Let's begin with the starting design, a 66-residue minibinder, and its target, a barrier-to-autointegration factor-like protein from Bilateria.

The target sequence: MASQKHRDFVAEPMGDKPVTELAGIGRVLGERLNEHGFDQAYVVLGQFLLLRKDEENFTRWLKDTTPANKEQARDCYTCLRDWCQAFL

The starting binder: SNKTAIEIFDDIVEALDENPGVDPEKFFEYMGKQLGKAKNKASILKIAQKVSGDLEVVIKEARAAQ

Backbone model:
């Protein structure tokens, strides 16, 4: 089942939303992403597309870049996947 | 042409792989920002087409500078 955070994110174009609006990305993960230059969700979308929307490569990147666990990384992946399905 | 936005993005990734003089992370950040401005699915396709054209220019300039 998709979380409310997931449903809210994929319901509309992301605009300039902060990275913390992505499902799976809370304050701690968001701060770490900001430190690596990923301050807005669209920057993470750029990374997702660069990795060709591949689940394994994207979740590995997120876990290497942040202290994300497997579930948080998959939540972020599915959030971006479903956003792309809706708008791309 | 009649490409979908997804097909255009796949072409962009392939073009970046073939042109190492262009920083792919920087280009994808730009692309993500343009996509973030979209108001609906139809505008995503127009943005994808624009970004594809911008990549052609960036590649041409990178090759000329080598």
């Amino acid at each position: 089942m998709a979380s409310q955070k997931h449903r809210d994110f994929v319901a509309e174009p992301m605009g300039d939303k902060p990275v913390t609006e992505l499902a799976g990305i809370g304050r701690v993960l968001g701060e770490r992403l900001n430190e690596h230059g990923f301050d807005q969700a669209y920057v993470v979308l750029g990374q997702f597309l660069l990795l060709r929307k591949d689940e394994e490569n994207f979740t590995r990147w997120l876990k290497d870049t942040t202290p994300a666990n497997k579930e948080q990384a998959r939540d972020c992946y599915t959030c971006l996947r479903d956003w792309c399905q809706a708008f791309l | 042409s009649n490409k979908t936005a997804i097909e255009i993005f796949d072409d962009i990734v392939e073009a970046l792989d073939e042109n190492p003089g262009v920083d792919p992370e920087k280009f994808f950040e730009y692309m993500g920002k343009q996509l973030g401005k979209a108001k609906n699915k139809a505008s995503i396709l127009k943005i994808a087409q624009k970004v594809s054209g911008d990549l052609e220019v960036v590649i041409k300039e990178a090759r000329a500078a080598q």

Every structure and every change in binding you will meet here was computed, and none was measured.

The binder's second helix lay across a helical stretch of the target. Binder F28 rested on target G46, L49 and L50, while binder M31, K33 and L35 met target L49, Y42 and L45, respectively. Binder G36 made a backbone hydrogen bond with target G15. From the first helix, I6 and F9 touched target L88 and V13 touched target R52. From the third, K41 and I44 leaned on target F87, with I44 also reaching L88.

## Variant 1: K39->L

With K39->L in place, predicted binding was about the same as for the starting design, which remained the current lead. Lysine and leucine alike only grazed target P13 from this binder loop, so the added hydrophobicity probably had little to work with.

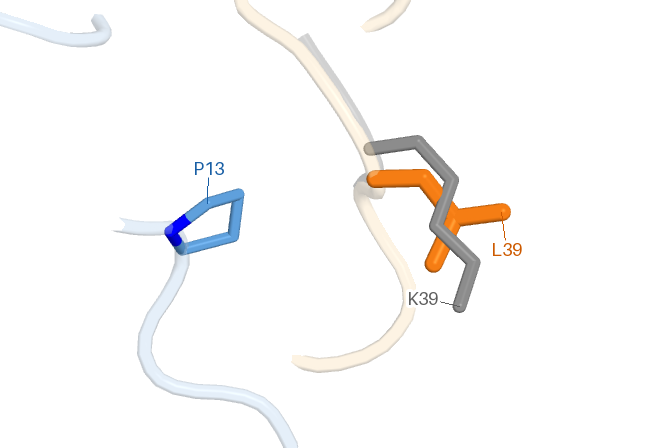
K39->L beside target P13, with the old side chain in gray, the new one in orange and target residues in blue. Throughout, dashed lines are the polar contacts of just the one model drawn; only those that persist from model to model count as bonds in the text.

## Variant 2: G32->Y

For G32->Y, the predicted outcome was a loss of affinity. The glycine, in the binder's second helix, had lightly brushed target Y42. The tyrosine could not be placed with confidence, so a lack of room for its ring is only a plausible guess.

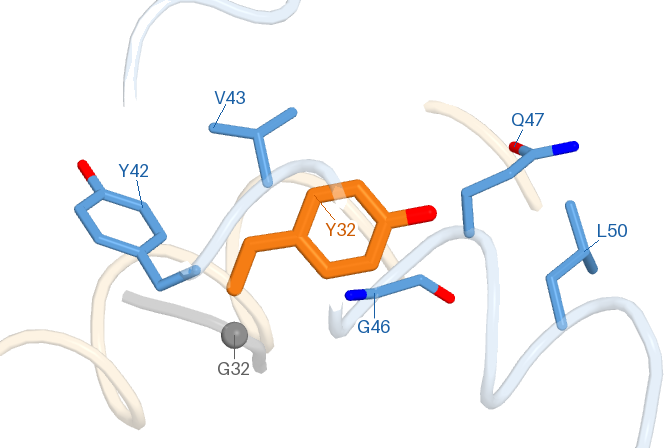
G32->Y with target Y42, V43, G46, Q47 and L50.

## Variant 3: D10->E

The computed affinity for D10->E showed no real departure from the current lead. The aspartate on the first helix had made marginal contact with target R52, and the glutamate found no lasting partner. The same charge on a longer arm seemed to add nothing.

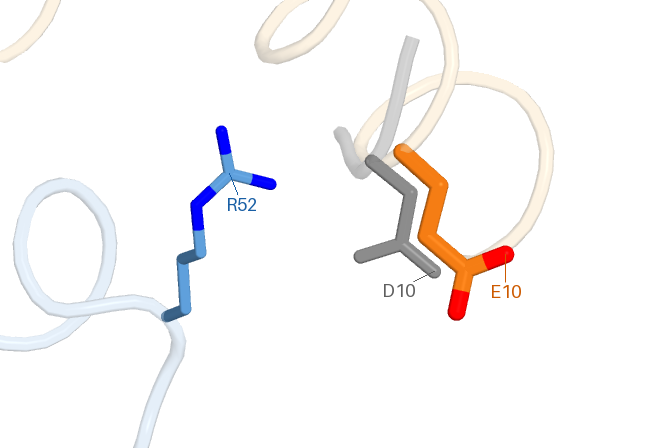
D10->E shown with target R52.

## Variant 4: F28->A

With F28->A in place, modelled binding was far stronger, and this variant became the current lead. The alanine kept the second helix's contacts with target G46 and L50 but gave up L49. Elsewhere, binder V13 and P24 both gained contact with target L50, while binder F9 lost its packing against target L88.

Why might less side chain help? Glycine has no side chain, so target G46 lets another helix come very near. A bulky ring may have propped the surfaces apart, whereas a methyl group let neighbouring residues settle in.

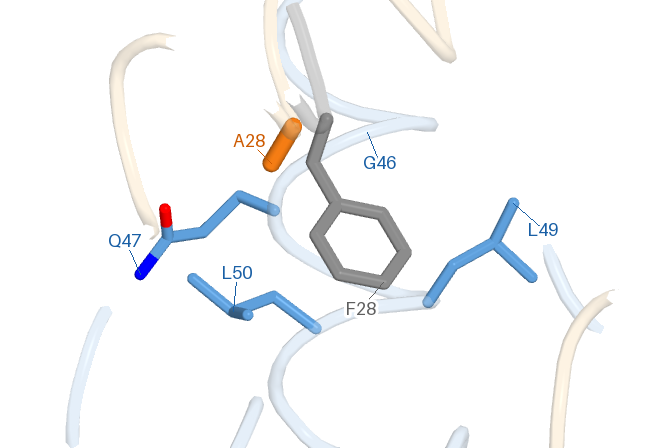
F28->A among target G46, Q47, L49 and L50.

## Variant 5: E25->N and K41->M

For E25->N together with K41->M, the prediction was a large loss of affinity. Binder position 25, on the second helix, still only skimmed target Q47 and L50, and position 41, on the third, still lay against target F87. Each substitution removed a charge, but the unchanged contacts did not explain the loss, and this pairing could not assign it to either one.

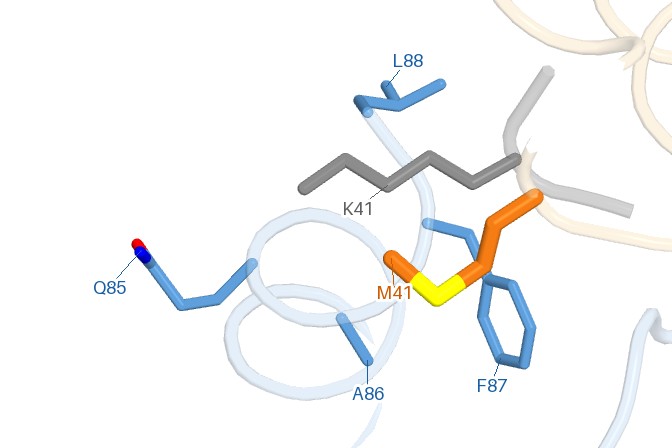
K41->M with target Q85, A86, F87 and L88.

## Variant 6: G32->V

Predicted affinity with G32->V fell far below that of the current lead. Where glycine had just brushed target Y42 and G46, valine pressed on both. Binder A5 and F9 gained contact with target L88, and binder I6 with target K53. Along the second helix, however, P24, A28 and E29 lost their respective contacts with target L50, G46 and V43. The branched side chain seems to have acted as a wedge, shifting the binder on its site.

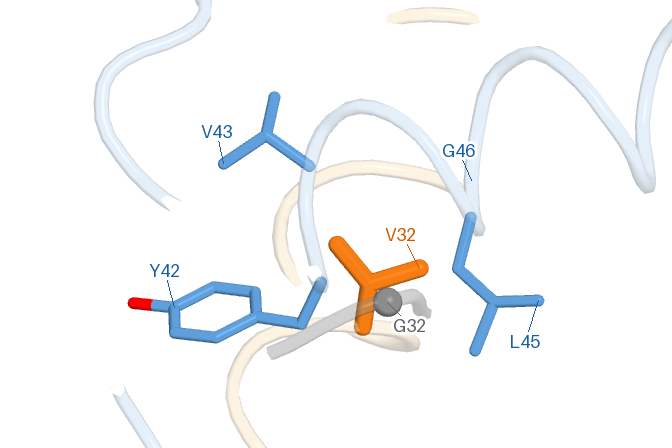
G32->V with target Y42, V43, L45 and G46.

## Variant 7: E29->I and L35->F

With E29->I and L35->F both in the second helix, binding was predicted to be far weaker than for the current lead. Isoleucine met target V43 as glutamate had, while phenylalanine traded leucine's contact with target L45 for L49 and L88. Binder F9 picked up target L49, and the salt bridge from binder D10 to target K53 disappeared. The larger ring may have disturbed the fit, though neither substitution was tested alone.

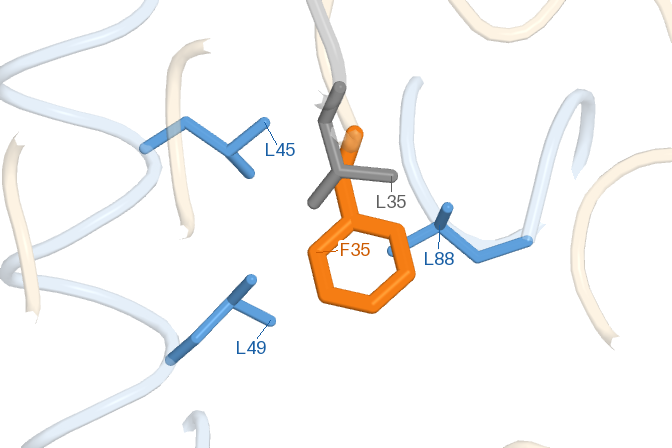
L35->F with target L45, L49 and L88.

## Variant 8: G32->A

For G32->A, the computed outcome was a large loss of affinity. Alanine sat against target Y42, which glycine had scarcely touched, and binder E25 gained contact with target L50. So added contact need not mean a better fit. Since tyrosine, valine and alanine all fared worse than glycine, the likely reading is that the helices came too close here to welcome even a methyl group.

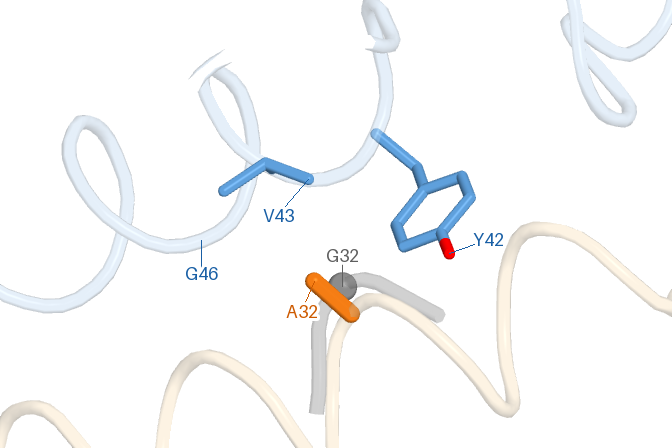
G32->A beside target Y42, V43 and G46.

## Variant 9: V13->L

The modelled affinity for V13->L declined from that of the current lead. Leucine reached the same target residues from the first helix, L50 and R52, but binder D10 lost its salt bridge to target K53. The longer side chain gained no new partner and may have nudged the helix out of position.

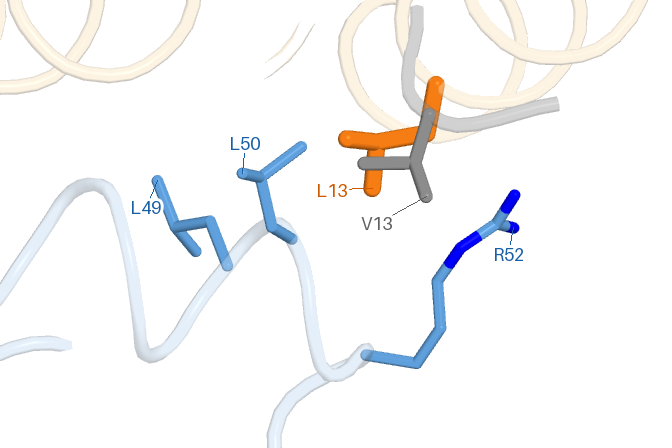
V13->L with target L49, L50 and R52.

## Variant 10: K41->L

With K41->L in place, expected binding was far weaker than for the current lead. Both side chains rested on target F87, so the contacts offered no explanation. Leucine looks like a natural partner for an aromatic ring, yet in this design it could not stand in for lysine's longer, flexible chain and charged tip.

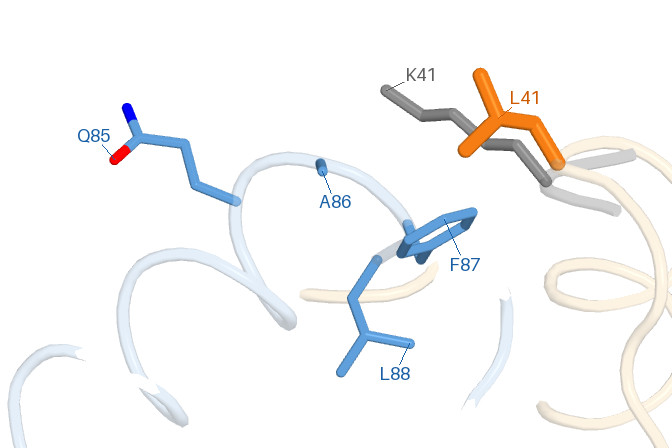
K41->L beside target Q85, A86, F87 and L88.

## Variant 11: F9->I and E25->Q

For F9->I with E25->Q, the predicted outcome was a gain of affinity, and both were carried into the current lead. On the first helix, phenylalanine had only grazed target L88, whereas isoleucine nestled against both L49 and L88. On the second, glutamine turned a faint contact with target Q47 and L50 into a hydrogen bond to Q47. Binder L35 lost its contact with target L45.

An aliphatic side chain suits a pair of leucines, and an amide can both donate and accept hydrogen bonds. Either substitution could have helped, but they came together, so we cannot divide the credit.

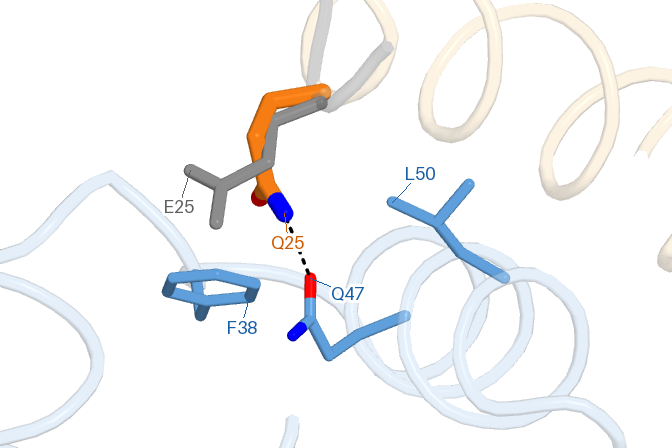
E25->Q with target F38, Q47 and L50.

## Variant 12: I44->A

Computed affinity improved with I44->A, making this variant the current lead. Alanine on the third helix still touched target L88. Binder K39 now settled against target P13, while binder K41 lost its packing on target F87. Trimming the side chain may have let this helix and the nearby loop sit more comfortably.

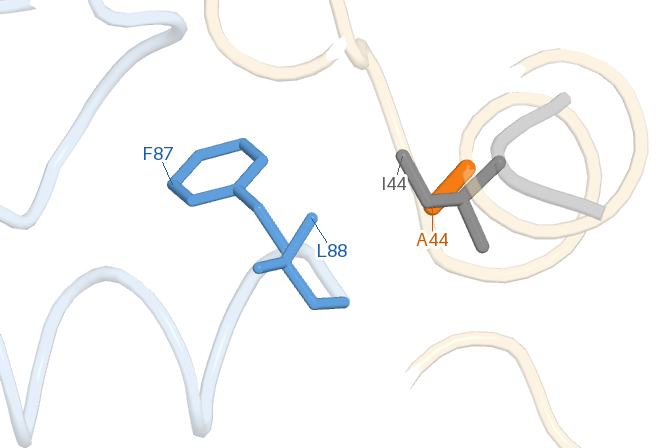
I44->A beside target F87 and L88.

## Variant 13: K39->V and K41->M

With K39->V and K41->M in place, predicted binding was about the same, and the current lead stood. Valine preserved the loop's contact with target P13. Binder K41 had been hydrogen bonding to the backbone of target Q85 and L88, whereas methionine only skimmed those two and F87. The contacts did not reveal why giving up those bonds carried no apparent cost in this pairing.

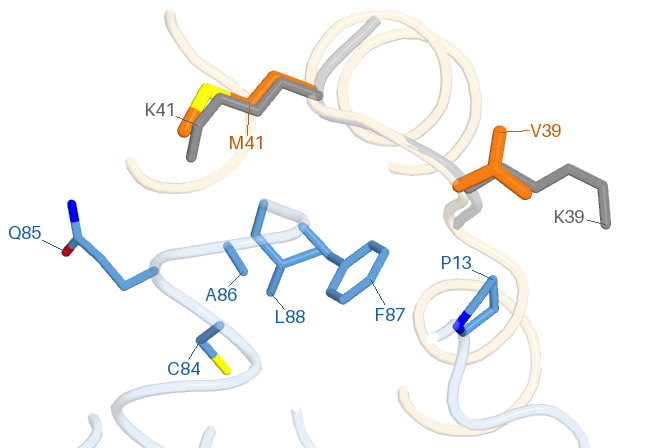
K39->V and K41->M with target P13, C84, Q85, A86, F87 and L88.

## Variant 14: A28->S

For A28->S, the prediction was essentially no change in affinity, so alanine stayed. Serine fitted against target G46 and L50 just as alanine did. Set beside the much poorer showing of phenylalanine, this suggested that small size mattered more here than polarity.

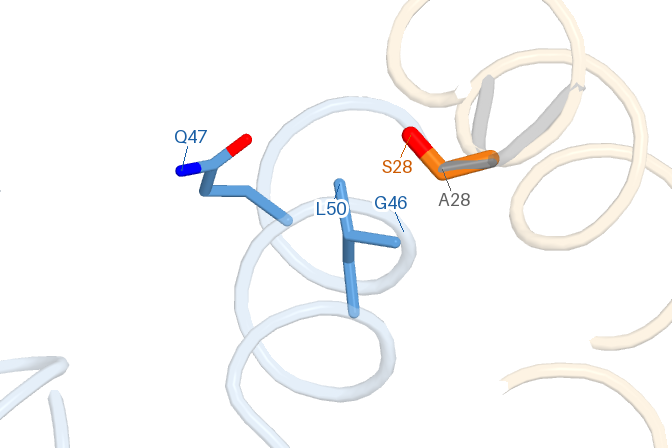
A28->S with target G46, Q47 and L50.

## Variant 15: K33->M

The expected affinity for K33->M stayed about level with the current lead, which was retained. Both side chains lay against target Y42 from the second helix. That contact probably relied on a flexible, largely nonpolar stem, which both provide, more than on lysine's charge.

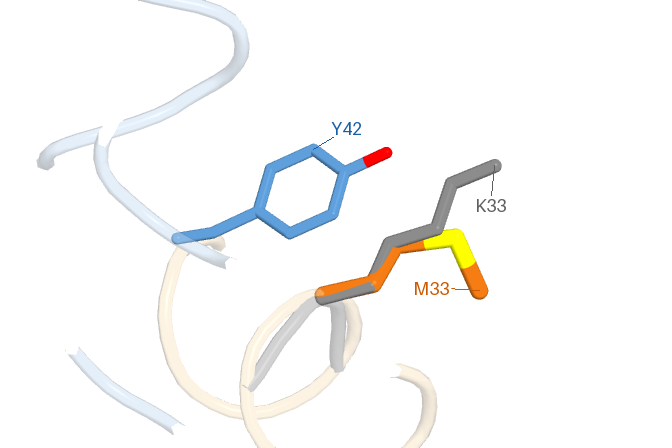
K33->M beside target Y42.

## Variant 16: V13->A and E29->S

With V13->A and E29->S in place, modelled binding was about the same as for the current lead, and neither was kept. Alanine lost target L50 but still touched target R52 and hydrogen bonded to it through the binder's backbone. Serine only brushed target Y42 and V43, where glutamate had rested on V43. The salt bridge from binder D10 to target K53 also went. Gains and losses may have balanced, and losing that bridge evidently did not always bring a penalty.

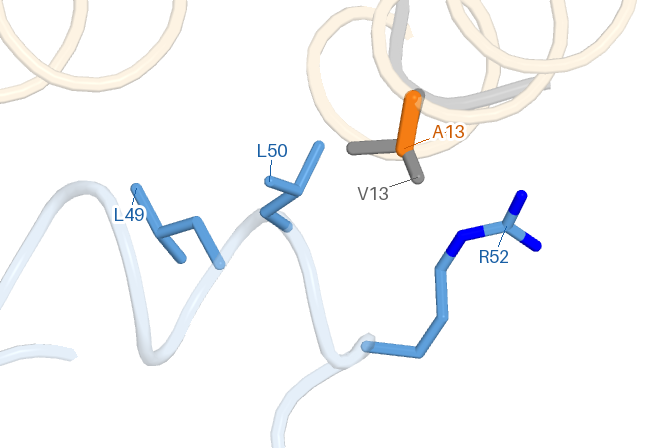
V13->A with target L49, L50 and R52.

## Variant 17: D17->E

For D17->E, the computed outcome was no appreciable change in affinity, and aspartate stayed. Either acid formed a salt bridge from the first helix to target R52. With glutamate, two other bridges vanished, from binder D10 to target K53 and from binder E14 to target R52. Such pairs compete with water, which may be why they counted for little.

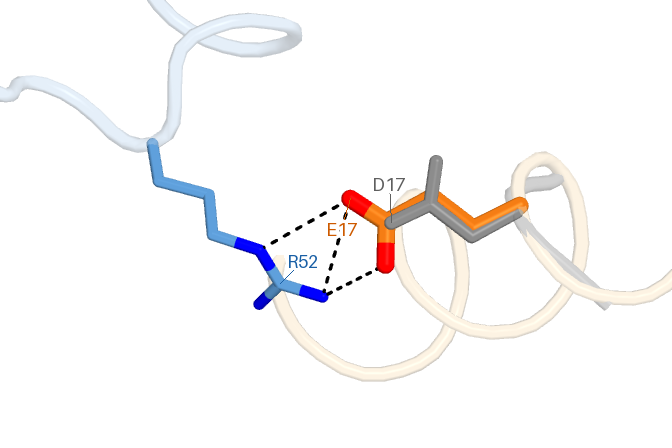
D17->E beside target R52.

## Variant 18: E29->K

Predicted affinity for E29->K hardly departed from the current lead, which again stood. Lysine leaned on target V43 from the second helix as glutamate had. Tolerance of a reversed charge suggested that the carbon stem made this contact.

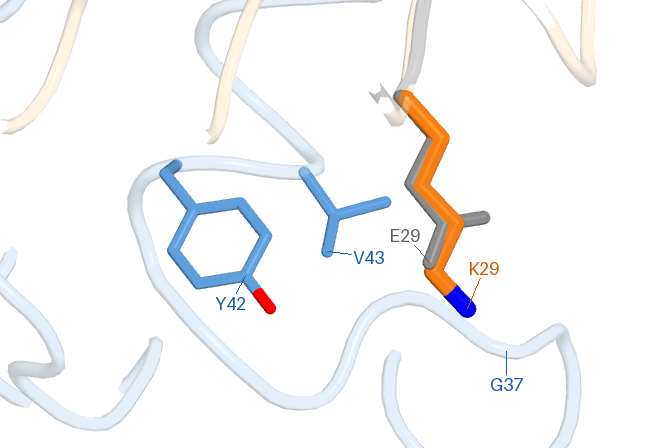
E29->K with target G37, Y42 and V43.

## The final design and what this target wants

The best design overall was variant 12, carrying F9->I, E25->Q, F28->A and I44->A. It was predicted to bind far better than the start, and its interface was modelled with confidence.

Its sequence: SNKTAIEIIDDIVEALDENPGVDPQKFAEYMGKQLGKAKNKASALKIAQKVSGDLEVVIKEARAAQ

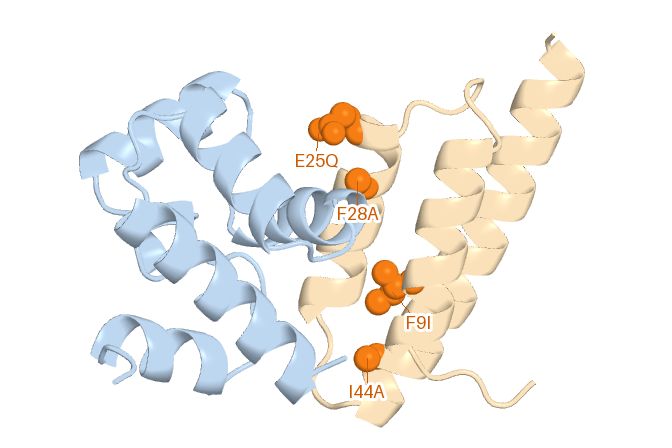
The whole final complex, with the target in pale blue, the binder in pale orange and side chains that differ from the start as orange spheres.

Above all, the predictions favored a second helix lying close against target Y42, G46 and L50. That meant glycine at binder position 32 and a small residue, alanine or serine, at 28. Around them ran hydrophobic contacts: binder I9 and M31 on target L49, binder V13 and P24 on target L50, and binder I6, L35 and A44 on target L88. Alanine was preferred to isoleucine at 44, and I9 was favored jointly with Q25, which hydrogen bonded to target Q47.

Polar contacts completed the site. Binder G36 bonded backbone to backbone with target M14 and G15, and binder K41 bonded to the backbone of target Q85 and L88. Lysine was the safest choice at 41, although methionine was tolerated in one later pairing. Acids at binder 10, 14 and 17 faced target K53 and R52, though some of those bridges appeared dispensable. Binder positions 29, 33 and 39 accepted quite different side chains.

What the predictions mostly disfavored was added bulk: any side chain tried at binder 32, phenylalanine at 28, leucine at 13, and the combination of I29 with F35. They also counted against leucine at 41 and the pairing of N25 with M41. On this target, they favored leaving room for the helices to meet over simply adding hydrophobic surface.